Side-chain requirements of a nanobody interface with a bacterial antitoxin

The starting design is a nanobody (VHH) that rests all three of its CDR loops on a bacterial addiction module antitoxin, or possibly one domain of that protein. Nothing here is measured: the structures are modelled, and every effect on binding is inferred from how favorably a prediction rates the interface. Residues are numbered sequentially along each chain, not by an antibody scheme.

Target: MTNQRIIQVLASATFKRNLRTLAKKYRSIRDDIQPMIEQLEQGELPGDQIPSIGYTVFKLRVRNSDIQKGKSGGYRLIYYVKTATAIILLTIYTKSEQVDMAVKDIQSIITDYEQQ

Starting nanobody: QVQLQESGGGLVQAGGSLRLSCAASGGVDRVLLMAWFRQAPGKAREFAAGIILIGSRTDYEDSVKGRFTISRDNAKNTMYLQMNSLKPEDTAVYYCAASNTAGPKIARDPSEYGYWGKGTQVTVSS

The predicted pose of the binder on its target:
């Protein structure tokens, strides 16, 4: 027998801070990420898994509807599957601001979240 | 640490059915992936079925598809393997396995699983 469970999507302090900063520049960011949040709540795991990090972590590209065609600025979102019912949004950034996030930095965000 | 205990093995005639159970205890809140492996005499341990505990994804080794069904009771922290239409080649020790991580596909390699039960014998007579 398999029981259906509610999947909570929560956010790290880093994610919340970065979202607030990006929202000043990109007014549609919350609308842009909402479909991905709904996928996660249904138990879908979009994006690419980050291997060999010691945690179940995915990187996802999200379209930025506020940027001009051909310009850099799409979002990168990293999330952590903590338990079968809890997903933690770890960070969000644009590729124009940051090329990639180091494994150590992702691990630090997780560690900080786990201590709170 | 996560502890796994299998039950439900036994002797059954070909064409019969068994249901295996795997009770999980300890730090089970972090388990994301569970699977059944089996090892026949003189053979390597092989993947039979797996389930990712977030969402509803399952995977089966080809020789058991349509005959075996993996499921989980989250309230009891118990995984099941319903085995129907059993054949003599299904004779093996069946092991429950678990992992705190999961990939985009359900892992079939035993080295991806950090926690193991002691196994339960299933014997299918002709």
């Amino acid at each position: 027998m398999t029981n259906q469970r509610i999947i909570q999507v929560l956010a790290s302090a880093t994610f919340k801070r970065n979202l607030r900063t990006l929202a000043k520049k990109y007014r549609s960011i919350r609308d842009d990420i909402q479909p991905m949040i709904e996928q996660l709540e249904q138990g879908e795991l979009p994006g690419d898994q980050i291997p060999s990090i010691g945690y179940t972590v995915f990187k996802l590209r999200v379209r930025n509807s506020d940027i001009q065609k051909g310009k850099s600025g799409g979002y990168r979102l990293i999330y952590y599957v903590k338990t079968a019912t809890a997903i933690i949004l770890l960070t969000i950034y644009t590729k124009s601001e940051q090329v990639d996030m180091a494994v150590k930095d992702i691990q630090s965000i997780i560690t900080d979240y786990e201590q709170q | 640490q996560v502890q796994l205990q299998e039950s439900g093995g036994g002797l059954v005639q070909a064409g019969g059915s068994l249901r295996l159970s795997c009770a999980a205890s300890g730090g089970v809140d972090r388990v994301l992936l569970m699977a059944w492996f089996r090892q026949a005499p003189g053979k390597a341990r092989e993947f039979a079925a797996g389930i990712i505990l977030i969402g509803s994804r399952t995977d089966y080794e080809d020789s058991v598809k349509g005959r075996f069904t993996i499921s989980r009771d989250n309230a009891k922290n118990t995984m099941y393997l319903q085995m129907n239409s059993l054949k003599p080649e299904d004779t093996a020790v069946y092991y429950c396995a678990a992992s705190n991580t999961a990939g985009p596909k359900i892992a079939r390699d035993p080295s991806e699983y950090g926690y193991w039960g002691k196994g339960t014998q299933v014997t299918v007579s002709s």

In CDR1, Arg30 forms a salt bridge with the target's helical Glu114 while lying near the like-charged Lys82, and Leu32 packs on target Thr56, Val81 and Thr83. In CDR2, Ile54 rests on target Ile7, Val81, Ala84 and Ile87. In CDR3, Thr101 meets target Tyr55, Pro104 meets Gln49, and the Ala102 backbone hydrogen-bonds to Gln49 and Thr56. Framework residues Ser71, Arg72 and Asn74 face the target's N-terminus. Each design below is compared with the baseline, the best design up to that point.

(1) I52R replaces a CDR2 isoleucine that only grazes target Leu45. The design is predicted to bind better and becomes the baseline. Arg52 packs on Leu45 and hydrogen-bonds to the backbone of target Gly43, while the binder's Pro104 now packs on Phe58. Arginine probably suits this loop because its aliphatic stem can cover the leucine while its polar tip reaches an exposed carbonyl.

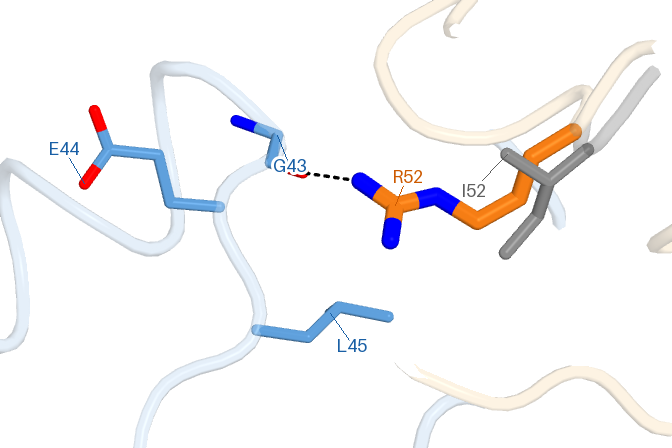
I52R beside target Gly43, Glu44 and Leu45, with the old side chain in gray, the new one in orange and target residues in blue. These views use one predicted model apiece and draw its polar contacts as dashes; the discussion ignores those that don't recur across predictions.

(2) L53R alters the next CDR2 residue, which lightly touches target Ala84. It ranks far worse. Arg53 packs on Ala84 and the binder's Asp29 gains contacts nearby, but Arg52 loses its bond to Gly43, Asn74 its packing on Arg5, and Pro104 its packing on Phe58. The binder seems to shift, giving up more than it gains.

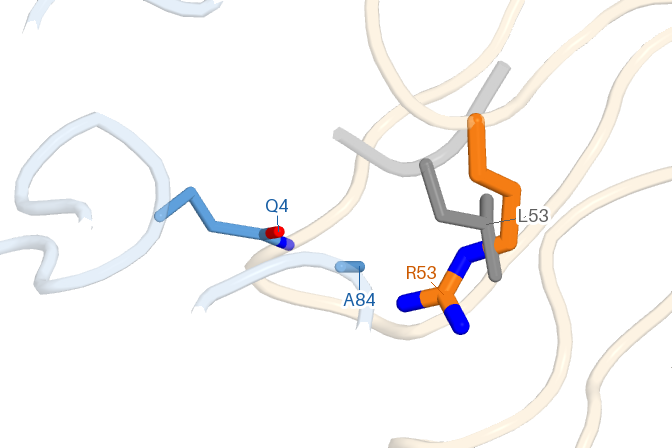
L53R with target Gln4 and Ala84.

(3) S56D puts an acid at a CDR2 position with no steady target contact. Predicted binding is essentially unchanged, and the mutation is not kept. Asp56 only brushes target Arg5, although the binder's Leu53 gains a backbone hydrogen bond to that arginine. Opposite charges at an exposed edge may offer little without a firm salt bridge.

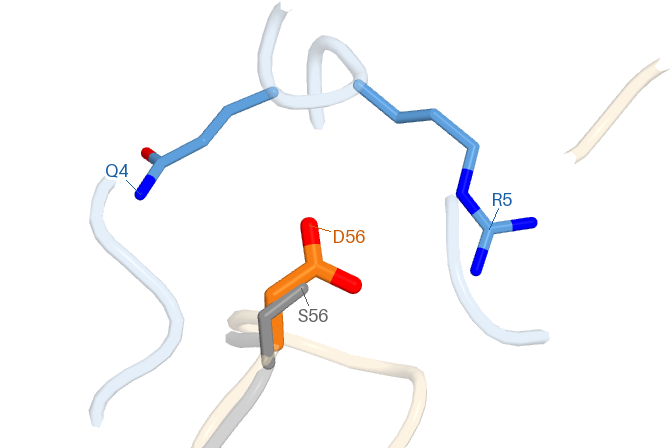
S56D with target Gln4 and Arg5.

(4) L32G+G55S removes the leucine side chain lying on target Thr56, Val81 and Thr83, and enlarges a CDR2 glycine that skims target Ile7, Gln42 and Gly43. The pair is expected to reduce affinity sharply, and the model cannot place the binder with confidence. Lost hydrophobic packing or a disturbed CDR2 turn could each be responsible.

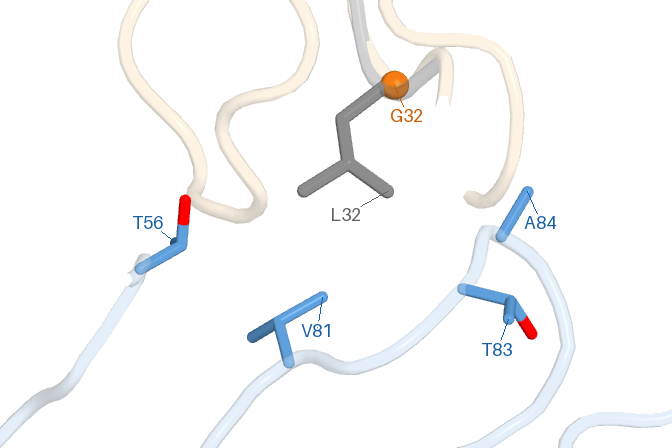
L32G, laid onto the baseline's pose, with target Thr56, Val81, Thr83 and Ala84.

(5) G55F changes only that glycine, next to target Ile7, Gln42 and Gly43. The design is predicted to bind much worse. No reliable pose emerges, so new contacts cannot be assigned. There may be no room for a ring, or the loop may need backbone angles that glycine adopts most easily.

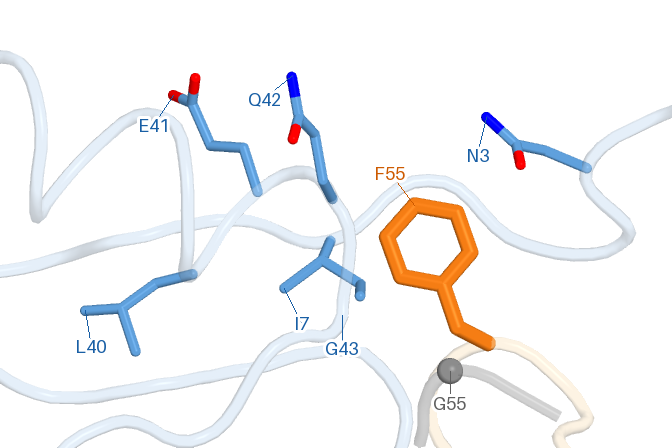
G55F with target Asn3, Ile7 and the stretch from Leu40 to Gly43.

(6) L32Y substitutes an aromatic residue for the leucine on target Thr56, Val81 and Thr83. This design ranks far below the baseline, again without a dependable pose. A rigid ring ending in a hydroxyl plausibly fits this small patch less well than a branched aliphatic chain.

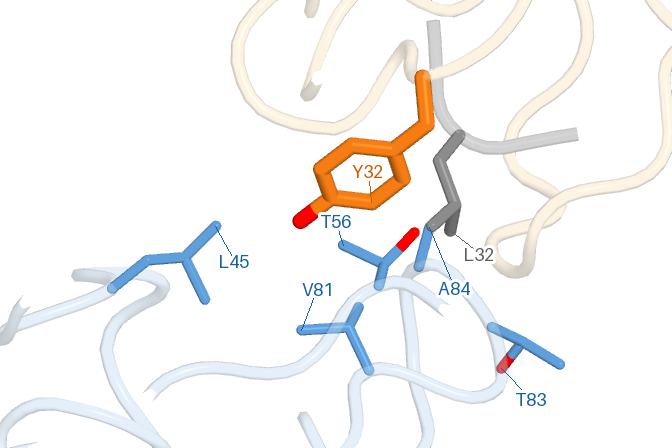
L32Y with target Leu45, Thr56, Val81, Thr83 and Ala84.

(7) D29E+G55V lengthens a CDR1 acid that grazes target Thr83 and adds a branched side chain at the glycine near Ile7, Gln42 and Gly43. A large loss of affinity is expected. Glu29 remains peripheral, whereas Val55 packs on Gly43, and Arg52 loses both its hydrogen bond there and its packing on Leu45. Valine may crowd out the arginine, though the pairing prevents firm attribution.

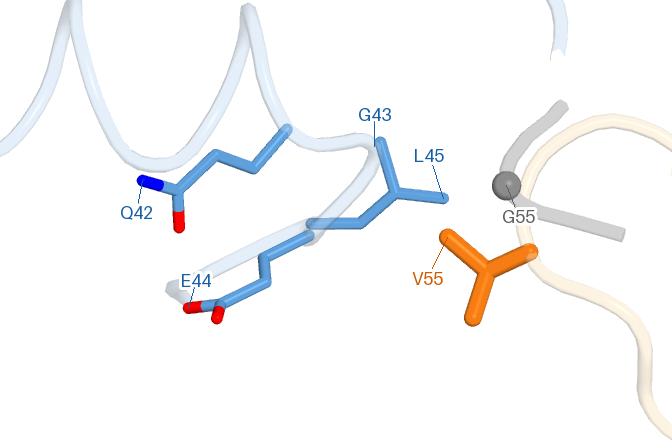
G55V with target Gln42, Gly43, Glu44 and Leu45.

(8) R52M+A102L replaces the arginine that engages target Gly43 and Leu45, along with the CDR3 alanine whose backbone bonds to Gln49 and Thr56. Predicted binding is much worse. Leu102 keeps those bonds and adds packing on Thr56, but Met52 scarcely reaches Leu45, and Pro104 leaves Phe58. Methionine cannot supply the side-chain hydrogen bond to Gly43, a likely cost, although Leu102 may also contribute.

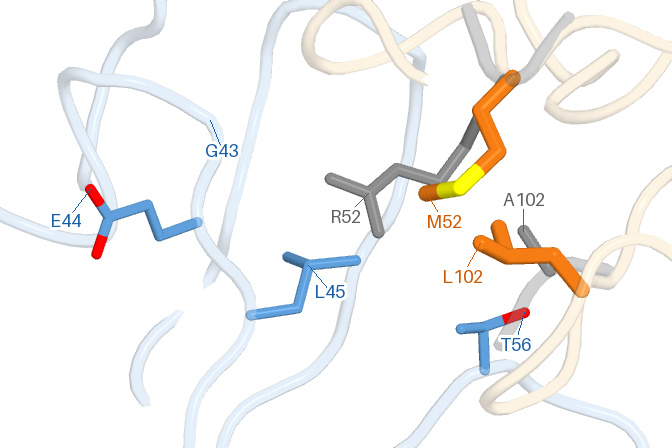
R52M+A102L with target Gly43, Glu44, Leu45 and Thr56.

(9) T101S trims a methyl group from a CDR3 residue that, in the baseline, only brushes target Thr56. The design ranks about level and is not retained. Ser101 makes the same faint contact, and the binder's Arg30 gains a hydrogen bond to Tyr80 without evident benefit. The methyl group appears dispensable.

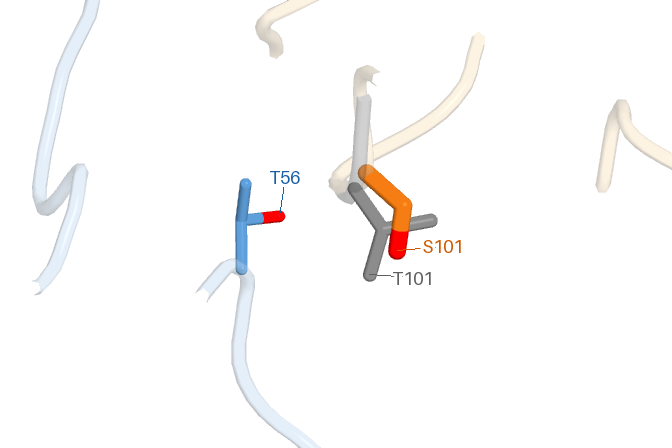
T101S with target Thr56.

(10) R52Y exchanges the arginine on target Gly43 and Leu45 for tyrosine. On its own, this mutation is expected to reduce affinity greatly. Tyr52 holds no steady contact with the target. Size and a hydrogen-bond donor are apparently insufficient without arginine's flexible reach, and the loss of its charge may matter too.

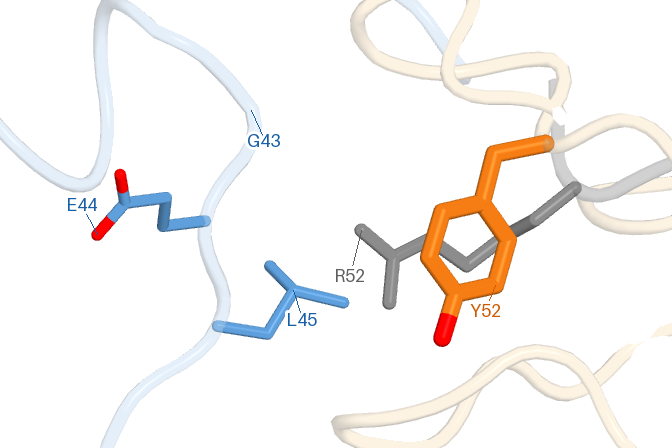
R52Y with target Gly43, Glu44 and Leu45.

(11) G55K+G103Y enlarges two glycines, one near target Ile7, Gln42 and Gly43, the other in CDR3 skimming Leu45, Gln49 and Phe58. The result ranks far worse. Lys55 packs on Gly43 and Tyr103 on Gln49, but Arg52 no longer packs on Leu45, nor Ile54 on Val81. The added bulk, at either site or both, may hold CDR2 away from its hydrophobic partners.

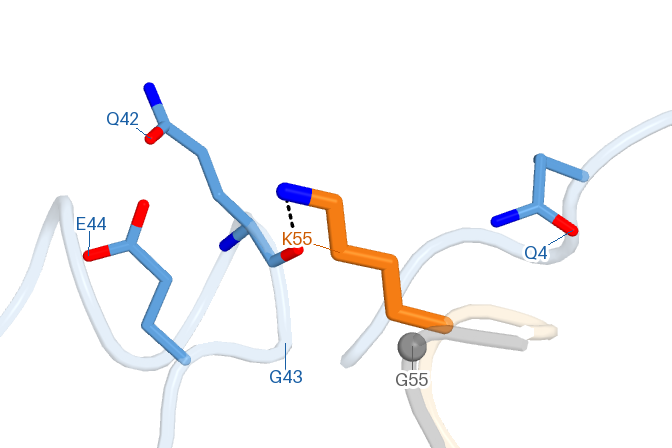
G55K with target Gln4, Gln42, Gly43 and Glu44.

(12) R52Q+G103N places amides at the arginine on target Gly43 and Leu45 and at the glycine near Leu45, Gln49 and Phe58. The design is predicted to bind far worse. Both amides touch the target only lightly. New contacts form with target Thr2 and between the binder's Asn100 and Thr56, yet Ile54 leaves Val81 and Ala102 loses its bond to Thr56. Glutamine may be too short to replace arginine, but its effect is not isolated.

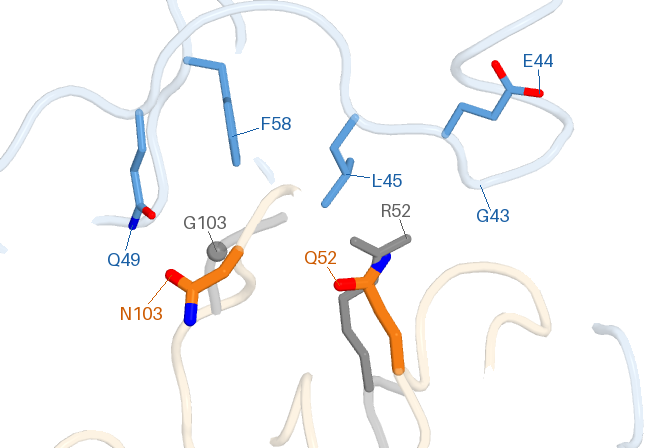
R52Q+G103N with target Gly43, Glu44, Leu45, Gln49 and Phe58.

(13) L32V shortens the leucine spanning target Thr56, Val81 and Thr83 by one carbon. Expected affinity falls steeply. Val32 packs only on Thr83, and renewed packing of the binder's Thr101 on Tyr55 does not compensate. Together with the tyrosine result, this suggests that the patch selects for leucine's length and shape as well as hydrophobicity.

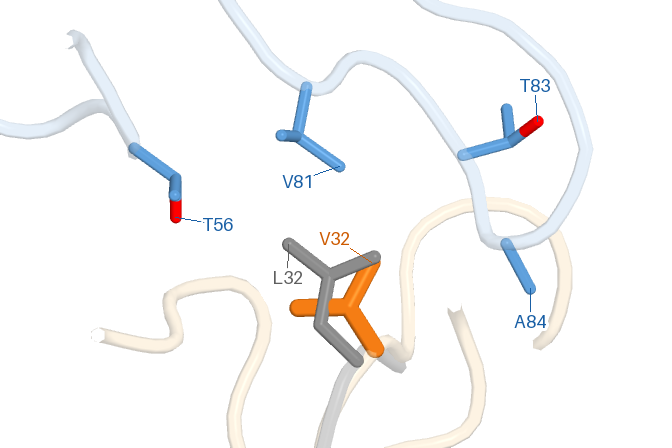
L32V with target Thr56, Val81, Thr83 and Ala84.

(14) I54V+T101K shortens the isoleucine on target Ile7, Val81, Ala84 and Ile87, and introduces a positive charge at the threonine grazing Thr56. The pair is expected to enhance affinity, and both mutations join I52R in the new baseline. Val54 keeps Val81 and Ala84 but trades Ile7 and Ile87 for Leu45, while Lys101 merely brushes target Gly54 and Thr56. The smaller residue may seat CDR2 more snugly, but neither mutation can be credited separately.

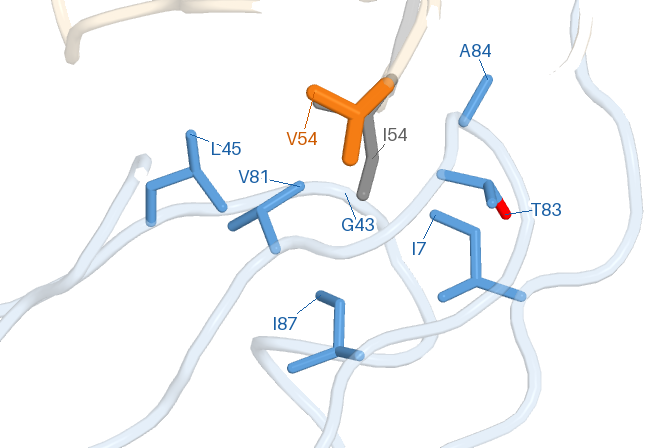
I54V with target Ile7, Gly43, Leu45, Val81, Thr83, Ala84 and Ile87.

(15) R30E+G103I reverses the charge of the arginine that pairs with target Glu114 and packs on Lys82, and enlarges the glycine near Leu45, Gln49 and Phe58. It ranks far worse, and its placement on the target is uncertain. A glutamate could be repelled by Glu114 despite the nearby lysine, and Ile103 could independently crowd CDR3.

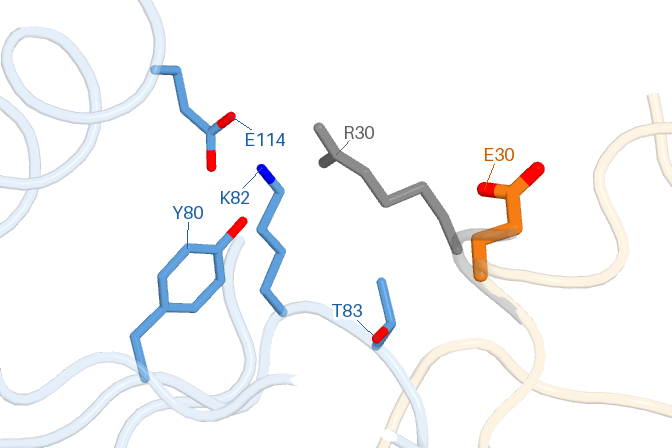
R30E with target Tyr80, Lys82, Thr83 and Glu114.

(16) L32N+R57K makes the residue on target Thr56, Val81 and Thr83 polar, and swaps a CDR2 arginine that grazes Gly43 and Glu44 for lysine. Binding is predicted to be much worse, with no trustworthy pose. An amide against Val81 is the likelier cause, given the other results at position 32, though Lys57 is not tested alone.

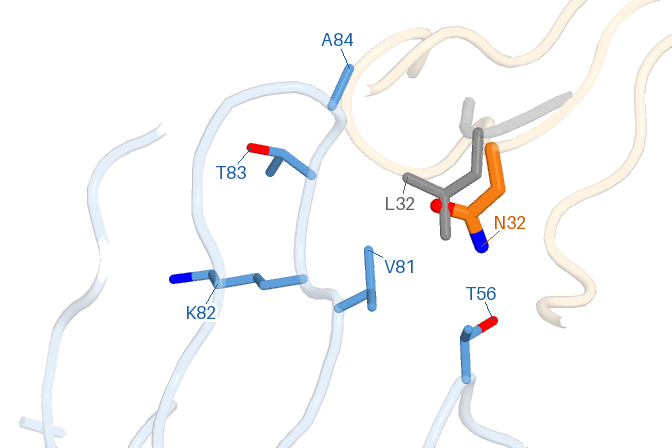
L32N, laid onto the baseline's pose, with target Thr56, Val81, Lys82, Thr83 and Ala84.

(17) D29N+R30L neutralizes both the aspartate lightly touching target Thr83 and Ala84 and the arginine against Lys82 and Glu114. This is expected to reduce affinity substantially. The model settles on no clear arrangement. Leucine cannot form the salt bridge to Glu114, which is a plausible explanation, although Asn29 may share the responsibility.

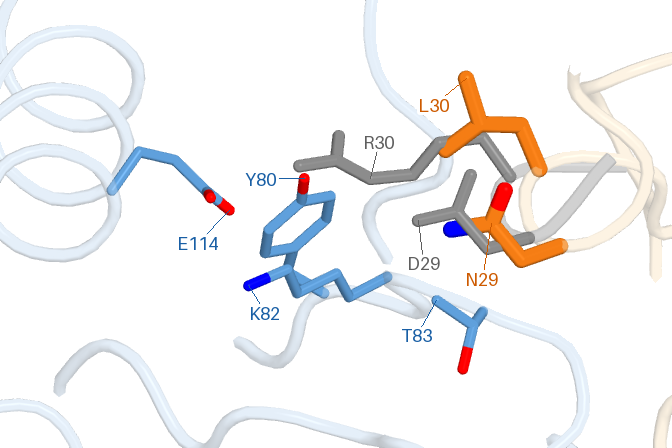
D29N+R30L with target Tyr80, Lys82, Thr83 and Glu114.

(18) L53F+P104S changes the leucine grazing target Ala84 and the proline packed on Phe58. The design ranks far below the baseline. Phe53 only skims Arg5 and Ala84, and Ser104 hydrogen-bonds to the backbone of Leu45 in place of packing on Phe58. Losing proline's rigidity and its contact with the aromatic ring may outweigh that bond, but Phe53 could also be at fault.

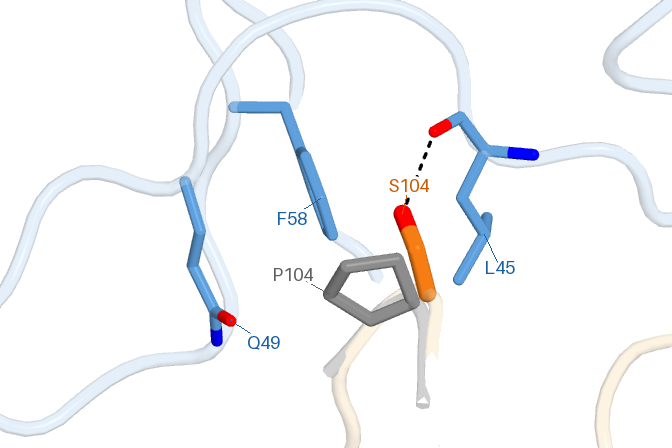
P104S with target Leu45, Gln49 and Phe58.

The best design overall is design 14, which carries I52R+I54V+T101K. It is predicted to bind far better than the starting nanobody, and its interface is modelled with confidence.

Final nanobody: QVQLQESGGGLVQAGGSLRLSCAASGGVDRVLLMAWFRQAPGKAREFAAGIRLVGSRTDYEDSVKGRFTISRDNAKNTMYLQMNSLKPEDTAVYYCAASNKAGPKIARDPSEYGYWGKGTQVTVSS

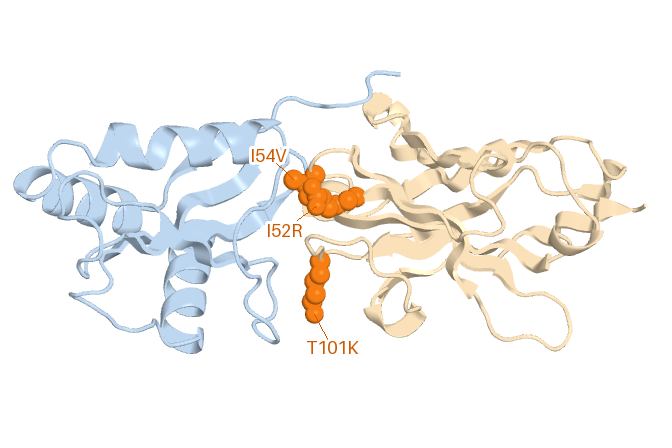
The final complex, with the target in pale blue, the binder in pale orange and side chains that differ from the start as orange spheres.

Against this target, the predictions favor a binder that covers the hydrophobic surface around Leu45 and Val81 with closely fitted aliphatic groups and places polar contacts at its edges. The clearest preferences are leucine at binder position 32, spanning target Thr56, Val81 and Thr83, and arginine at 52, lying on Leu45 and bonding to the Gly43 backbone. A small branched residue suits position 54, with valine favored in combination with Lys101. Paired mutations give weaker support for keeping Arg30 opposite target Glu114 and Pro104 on Phe58. The backbone of binder residue 102 bonds to target Gln49 and Thr56 in the best design, while positions 56 and 101 seem comparatively tolerant.

The predictions disfavor smaller, aromatic or polar replacements for Leu32, removal of Arg52 and arginine at position 53. They also favor leaving the binder's Gly55 and, less certainly, Gly103 without side chains, since the contacts gained by enlarging them come with the loss of established ones.